Student: What surface does this minibinder cover on its target, oxidized purine nucleoside triphosphate hydrolase?

The target sequence is: MFTRKLLTLVLVVQPGRVLLGMKKRGFGAGKWNGFGGKVQSGETIEQAARRELLEESGLTVDTLHKIGNITFEFVGEMELMDVHIFRADAYTGEPTESEEMRPRWFDVDKIPFGEMWADDVLWFPLMLQKRKFLGYFKFQGHNVIVEHKLDEVQDL

The starting binder is: MTEAERQARIVRIYSKQVVILKQLVAMAKEVNSLDVYESPLDKAQRLVARINEYLAEASPSAVSYIEGLKSSKEKIEGRIAELKGYVAALQ

Modelled complex:
């Protein structure tokens, strides 16, 4: 029997570059990622996305664009991660380092996929082109995809 | 990096975290449910704990550093009290 955990992920994109954060501790430490986390009781998914972006990067945004939804399964774990992925093209504030994340802009042709979760290379091209997607990835540990499905969609 | 430069950077980090925390509290209040207050409260308490670690190791002669950290600490403690008030009003 699987339980389901709702999570958010926000990619802040500007012409020719994307903002990523180096996760400094905890789950995913040592990898570059977008900004996000768990949806709390009482929050909408979008409220959680805005909160986590602010907390982890110092940025606020008016418009979040739903760009993807990926379910993650980890072999041996009965908790599915239901990740709702957003793209933001405008923001207020400046990227600010925290205890959790160190933000950095990357040129889109220099995105460090080798230092990111293995699925990112498959869907980042869609996200960068504003193409919506649904995905499922099954991981053995943190580095090996043993099964996946990724489909472009018209609506989320 | 000199020690003075390191200390100035630390003070600036917590000054920025004070601003971020203010915004996070406002976001939580907009939702106004018990569970949404847990995250900013935990963050605020961890910020105070880390500031106290820096203050404990600081040379007494680092006056600007100590005053900057204490200023941020006081503002964060005000946010902790504010958050606890919101939680109490919902119970």
């Amino acid at each position: 029997m699987f339980t389901r955990k709702l999570l958010t992920l926000v990619l802040v994109v500007q012409p020719g570059r994307v903002l990523l954060g180096m996760k400094k501790r905890g789950f995913g430490a040592g990898k570059w990622n977008g900004f996000g986390g768990k949806v709390q009781s009482g929050e909408t998914i979008e409220q959680a996305a805005r909160r986590e972006l602010l907390e982890e990067s110092g940025l606020t945004v008016d418009t979040l664009h739903k760009i993807g939804n990926i379910t993650f399964e980890f072999v041996g774990e009965m908790e599915l991660m239901d990740v709702h992925i957003f793209r933001a093209d405008a923001y207020t504030g400046e990227p600010t380092e925290s205890e959790e994340m160190r933000p950095r802009w990357f040129d889109v042709d220099k995105i460090p996929f080798g230092e990111m979760w293995a699925d990112d290379v498959l869907w980042f091209p869609l996200m960068l082109q504003k193409r919506k997607f649904l995905g499922y990835f099954k991981f053995q540990g943190h580095n090996v995809i043993v099964e996946h499905k990724l489909d472009e969609v018209q609506d989320l | 990096m000199t020690e003075a430069e390191r200390q100035a950077r630390i003070v600036r980090i917590y000054s920025k975290q004070v601003v971020i925390l203010k915004q996070l509290v406002a976001m939580a209040k907009e939702v106004n449910s018990l569970d949404v207050y847990e995250s900013p409260l935990d963050k605020a308490q961890r910020l105070v704990a880390r500031i106290n670690e820096y203050l404990a190791e600081a040379s007494p002669s680092a006056v600007s550093y100590i005053e900057g950290l204490k200023s941020s600490k006081e503002k964060i403690e005000g946010r902790i009290a504010e958050l606890k008030g919101y939680v109490a009003a919902l119970q």

Tutor: It covers a helix bearing Arg50, Arg51, Leu54 and Glu55, along with nearby loops, one around Ser41 and an acidic one from Glu94 to Glu100. The structures and binding effects we discuss are all computed, and none is measured.

Student: What does M27W, in the binder's first helix, do?

Tutor: It makes a far poorer predicted binder. Met27 rests against target Arg50, Arg51 and Leu54, whereas the tryptophan design has no reliably modelled pose. A rigid ring may not fit where flexible methionine does. The starting sequence remains our working design, the best so far.

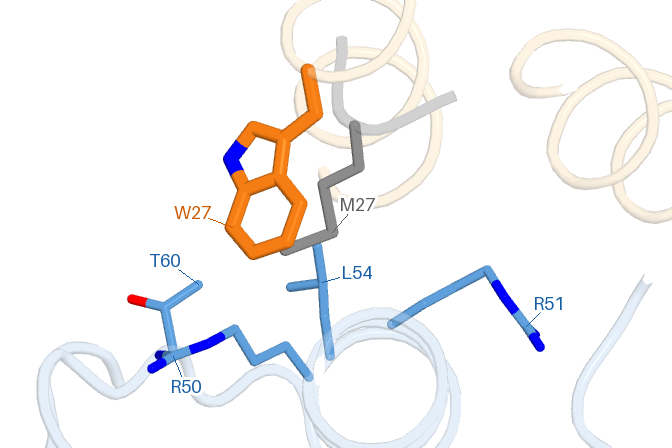
M27W near target Arg50, Arg51, Leu54 and Thr60, with the old side chain gray, the new one orange and target residues blue. Here and below, any dashes link polar atoms that lie close in one sampled model; the text counts only contacts that most of the models share.

Student: And Q23K, a turn earlier on that helix?

Tutor: Predicted affinity increases, and this becomes the working design. Both glutamine and lysine lie against target Leu54, while binder Val31, Ser33 and Val36 lose their contacts with the target's Ser41 loop. The contacts do not explain the gain.

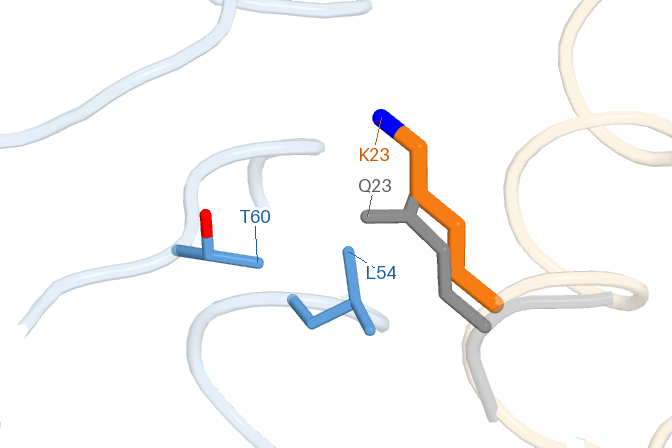
Q23K beside target Leu54 and Thr60.

Student: How does L24K fare next door?

Tutor: It ranks far worse, so Leu24 stays. Leucine nestles against target Leu54 and Glu55, and with lysine the binder cannot be placed with confidence. Burying a charge there probably costs more than the nearby glutamate can repay.

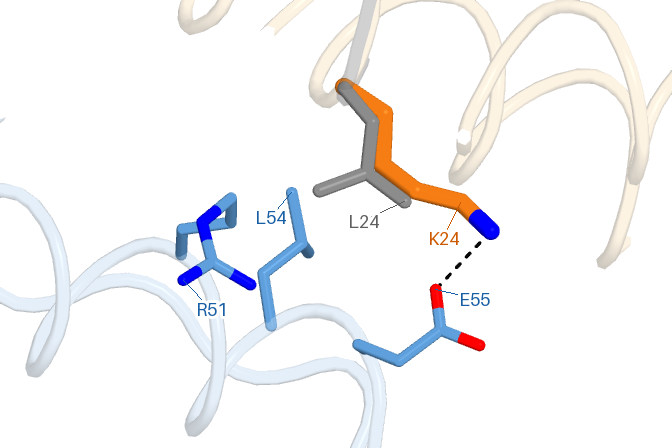
L24K with target Arg51, Leu54 and Glu55.

Student: What about Q17W, also in the first helix?

Tutor: That mutation is predicted to strengthen binding and is carried forward. Glutamine touches target Ser98, whereas tryptophan spans Glu55, Thr96 and Ser98 and hydrogen-bonds to the backbone of Glu97. The large ring plausibly helps by bridging the target's helix and acidic loop. Elsewhere, binder Lys16 and Val31 gain contacts, while Tyr14 and Asp35 lose hydrogen bonds.

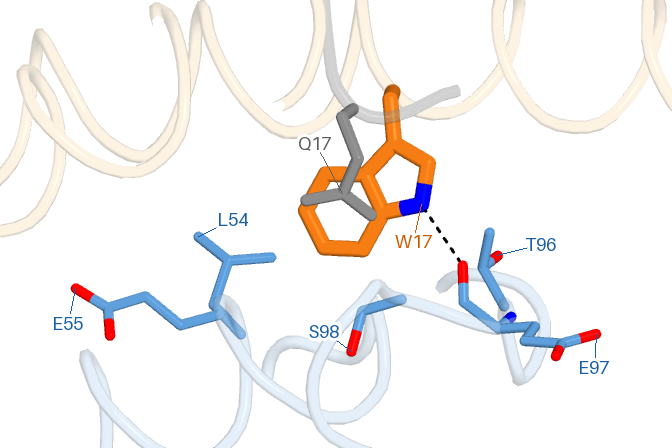
Q17W among target Leu54, Glu55, Thr96, Glu97 and Ser98.

Student: In the binder's second helix, what comes of K43R?

Tutor: The ranking is about the same, and the working design keeps Lys43. Lysine leans on target Glu55, and arginine forms a salt bridge with it. An ion pair may gain little when water already solvates both partners well.

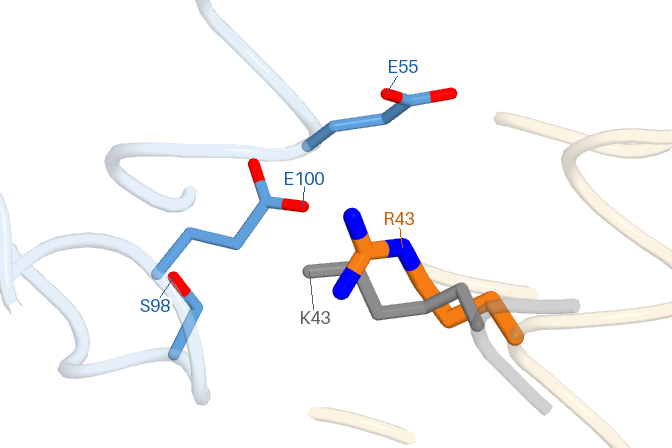
K43R near target Glu55, Ser98 and Glu100.

Student: Back at binder position 23, what does K23L do?

Tutor: Predicted affinity decreases sharply, so lysine is retained. Lys23 contacts target Leu54, which might seem a natural partner for leucine, yet the new design has no dependable pose. Since glutamine also supports an interface, the position may need a long side chain with a polar tip.

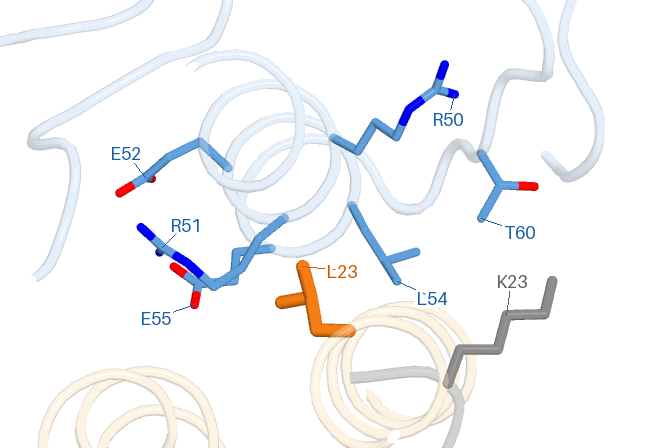
K23L laid onto the earlier design's pose, near target Arg50, Arg51, Leu54, Glu55 and Thr60.

Student: And S33P, in the loop between those binder helices?

Tutor: This design ranks far worse and is set aside. Ser33 hydrogen-bonds to the backbone of target Ser41, and with proline the binder's placement becomes uncertain. Proline has neither a hydroxyl nor a backbone NH, and it restricts the loop's shape, so lost bonding or altered geometry could be responsible.

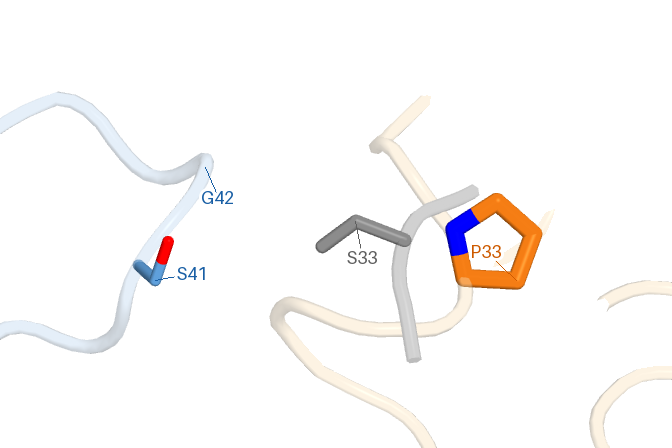
S33P laid onto the earlier design's pose, beside target Ser41 and Gly42.

Student: What happens with I20R in the first helix?

Tutor: It is predicted to weaken binding greatly, and Ile20 stays. Isoleucine fits against target Leu54, Gly58 and Thr96. Arginine still reaches Leu54 and Gly58 and adds a hydrogen bond to the Glu55 backbone, but leaves Thr96. Binder Trp17 also loses its hold on target Thr96 and Glu97, suggesting that the longer, charged side chain disturbs its neighbor.

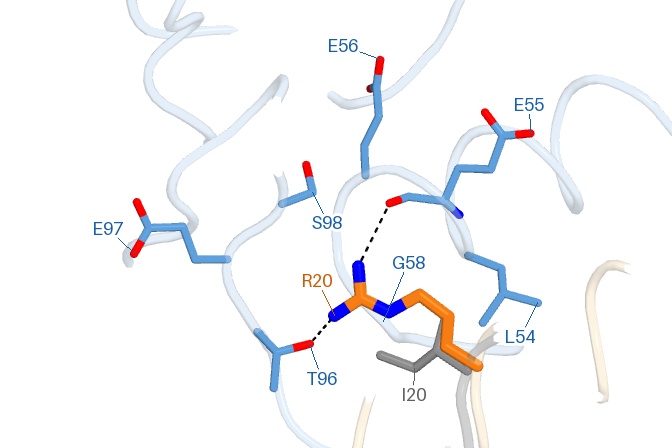
I20R among target Leu54, Glu55, Gly58, Thr96 and Glu97.

Student: How about P40V in the second helix?

Tutor: It gives a far better predicted binder, our new working design. Proline makes no lasting contact, and valine only grazes target Arg51 and Glu55. Around it, however, binder Ser39 gains a hydrogen bond to target Arg51, while binder Val31 and Val36 meet target Glu43 and Gln40, respectively. Removing proline may let this part of the helix settle more favorably.

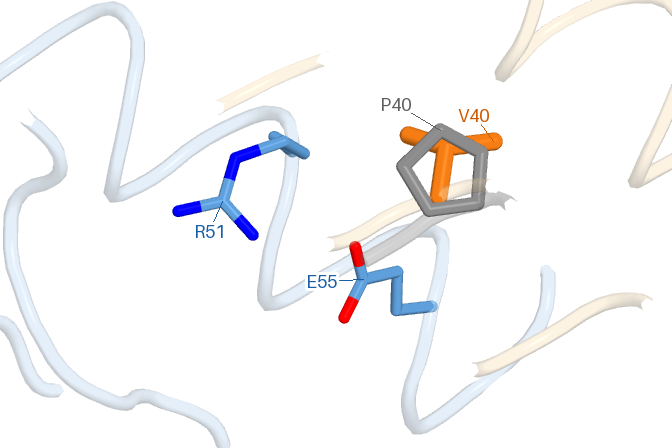
P40V facing target Arg51 and Glu55.

Student: What does V40K do at the same position?

Tutor: It ranks far worse, leaving Val40 in place. Where valine brushes the surface, lysine forms a salt bridge with target Glu55 but brings its positive charge close to Arg51. Binder Ser39 loses its hydrogen bonds to both, and binder Trp17 loses contact with target Thr96. Repulsion and these disruptions probably outweigh the ion pair.

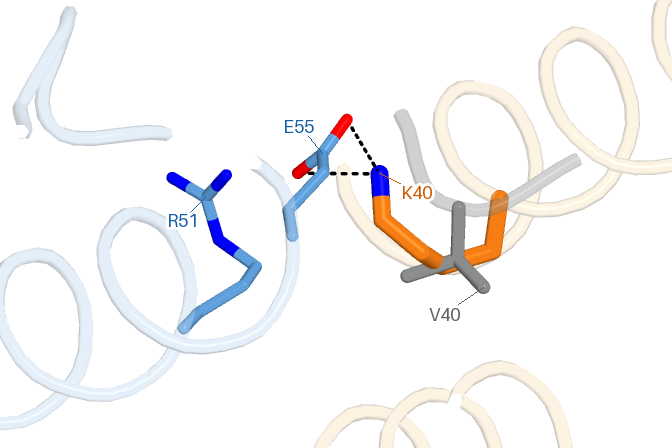
V40K beside target Arg51 and Glu55.

Student: And K16R in the first helix?

Tutor: Predicted affinity is essentially unchanged, so Lys16 remains. Lysine forms a salt bridge with target Glu94 and touches Thr96. Arginine lies against both without the bridge, which suggests that this ion pair is not essential.

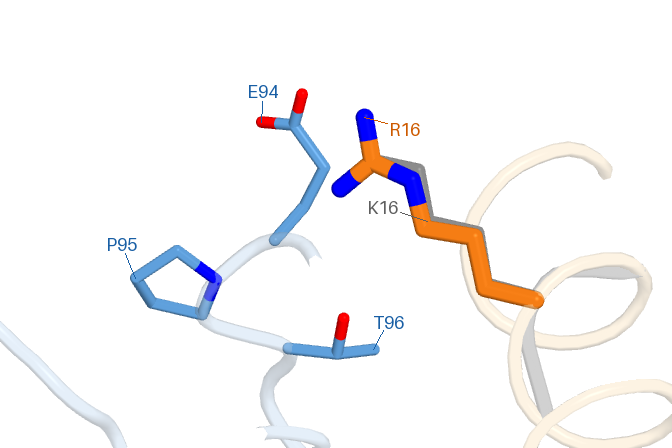
K16R with target Glu94, Pro95 and Thr96.

Student: What about reversing a charge earlier in that helix, with R9E?

Tutor: It ranks about level with the working design, which keeps Arg9. Arginine's salt bridge to target Glu97 disappears, and glutamate finds no stable partner. That bridge apparently contributes little.

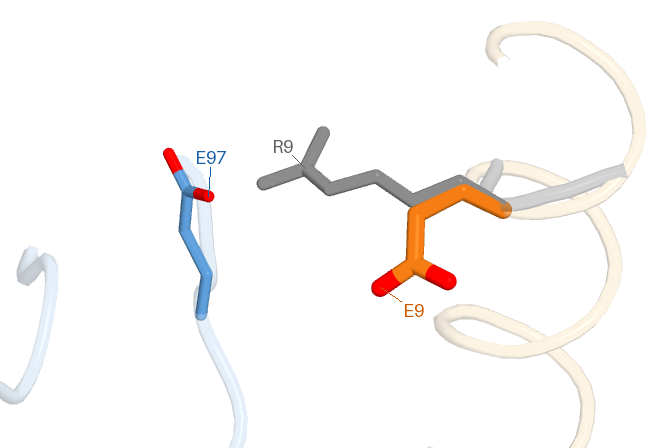
R9E near target Glu97.

Student: How does S39R, in the second helix, compare?

Tutor: Predicted binding hardly changes, and Ser39 is kept. Serine hydrogen-bonds to target Arg51 and Glu55. Arginine reaches Gln40 and forms salt bridges with Glu52 and Glu55, but sits near the target's positive Arg51. Meanwhile, binder Lys43 loses its hydrogen bond to target Ser98, and binder Arg46 its bridge to target Glu100. The gains and losses may cancel.

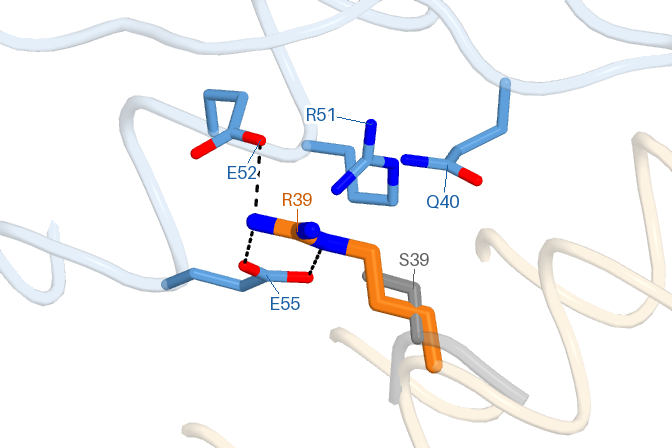
S39R among target Gln40, Arg51, Glu52 and Glu55.

Student: What does K23R do in the first helix?

Tutor: It yields a comparable predicted binder, so Lys23 stays. Lysine rests on target Leu54, while arginine only skims Leu54 and Thr60, and binder Ser39 picks up contact with target Gln40. With both ahead of glutamine and leucine far behind, a long, positive side chain seems preferred, though no salt bridge accounts for it.

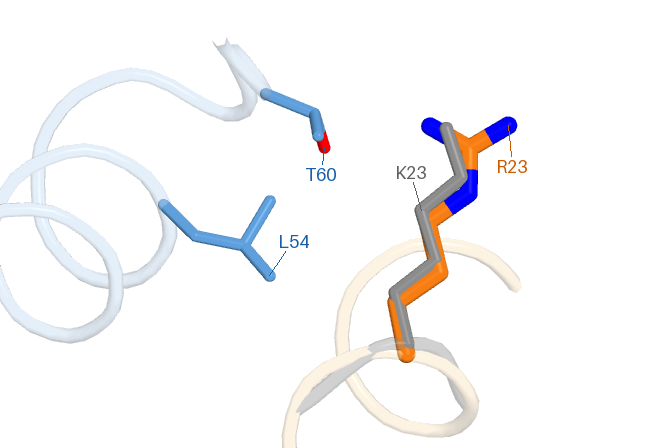
K23R beside target Leu54 and Thr60.

Student: And L24E, one residue along?

Tutor: Predicted affinity decreases steeply, and the mutation is dropped. Leucine's fit against target Leu54 and Glu55 gives way to a complex that cannot be reliably modelled. Both charges fare poorly here, so the position probably needs a nonpolar side chain.

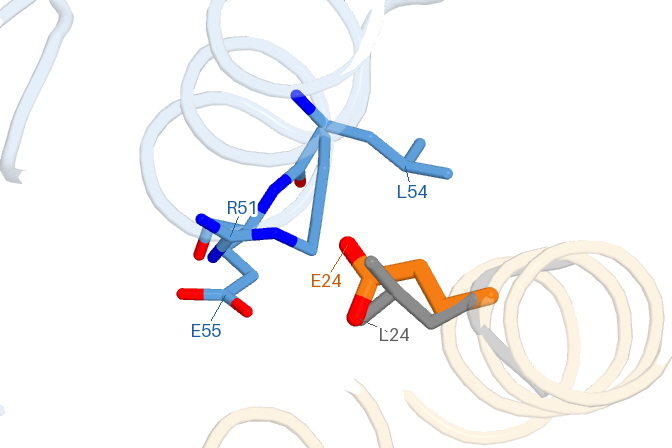
L24E laid onto the earlier design's pose, near target Arg51, Leu54 and Glu55.

Student: Which design ranks best overall?

Tutor: The one carrying Q17W, Q23K and P40V, a far better predicted binder than the start, with a confidently modelled interface.

Its sequence is: MTEAERQARIVRIYSKWVVILKKLVAMAKEVNSLDVYESVLDKAQRLVARINEYLAEASPSAVSYIEGLKSSKEKIEGRIAELKGYVAALQ

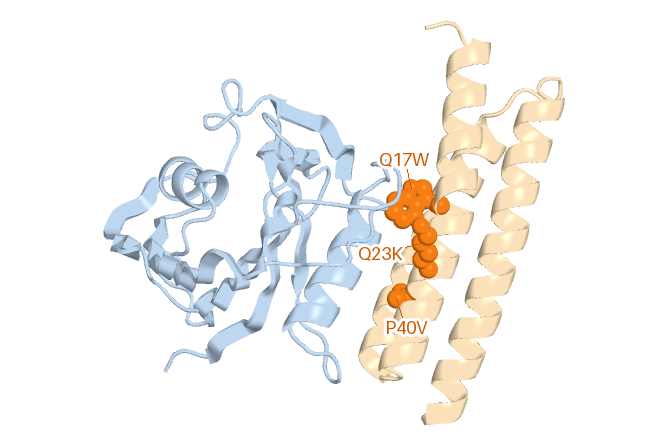
The final complex, with the target pale blue, the binder pale orange and the side chains changed by Q17W, Q23K and P40V as orange spheres.

Student: So what does this target want from a binder?

Tutor: The predictions favor a nonpolar core of binder Ile20, Leu24 and Met27 around target Leu54. Beside it, they favor tryptophan at binder position 17, reaching the acidic loop, and lysine or arginine at 23. Binder Ser33 supplies a hydrogen bond to the target's Ser41 loop, and valine suits position 40, where binder Ser39 next door can bond to target Arg51 and Glu55.

In the binder, they argue against charge at 24, arginine at 20, tryptophan at 27, leucine at 23, proline at 33, and proline or lysine at 40. Positions 9, 16, 39 and 43 tolerate the mutations tried. Although this surface is highly charged, an extra salt bridge is not enough to improve predicted binding, and close fit appears to matter more.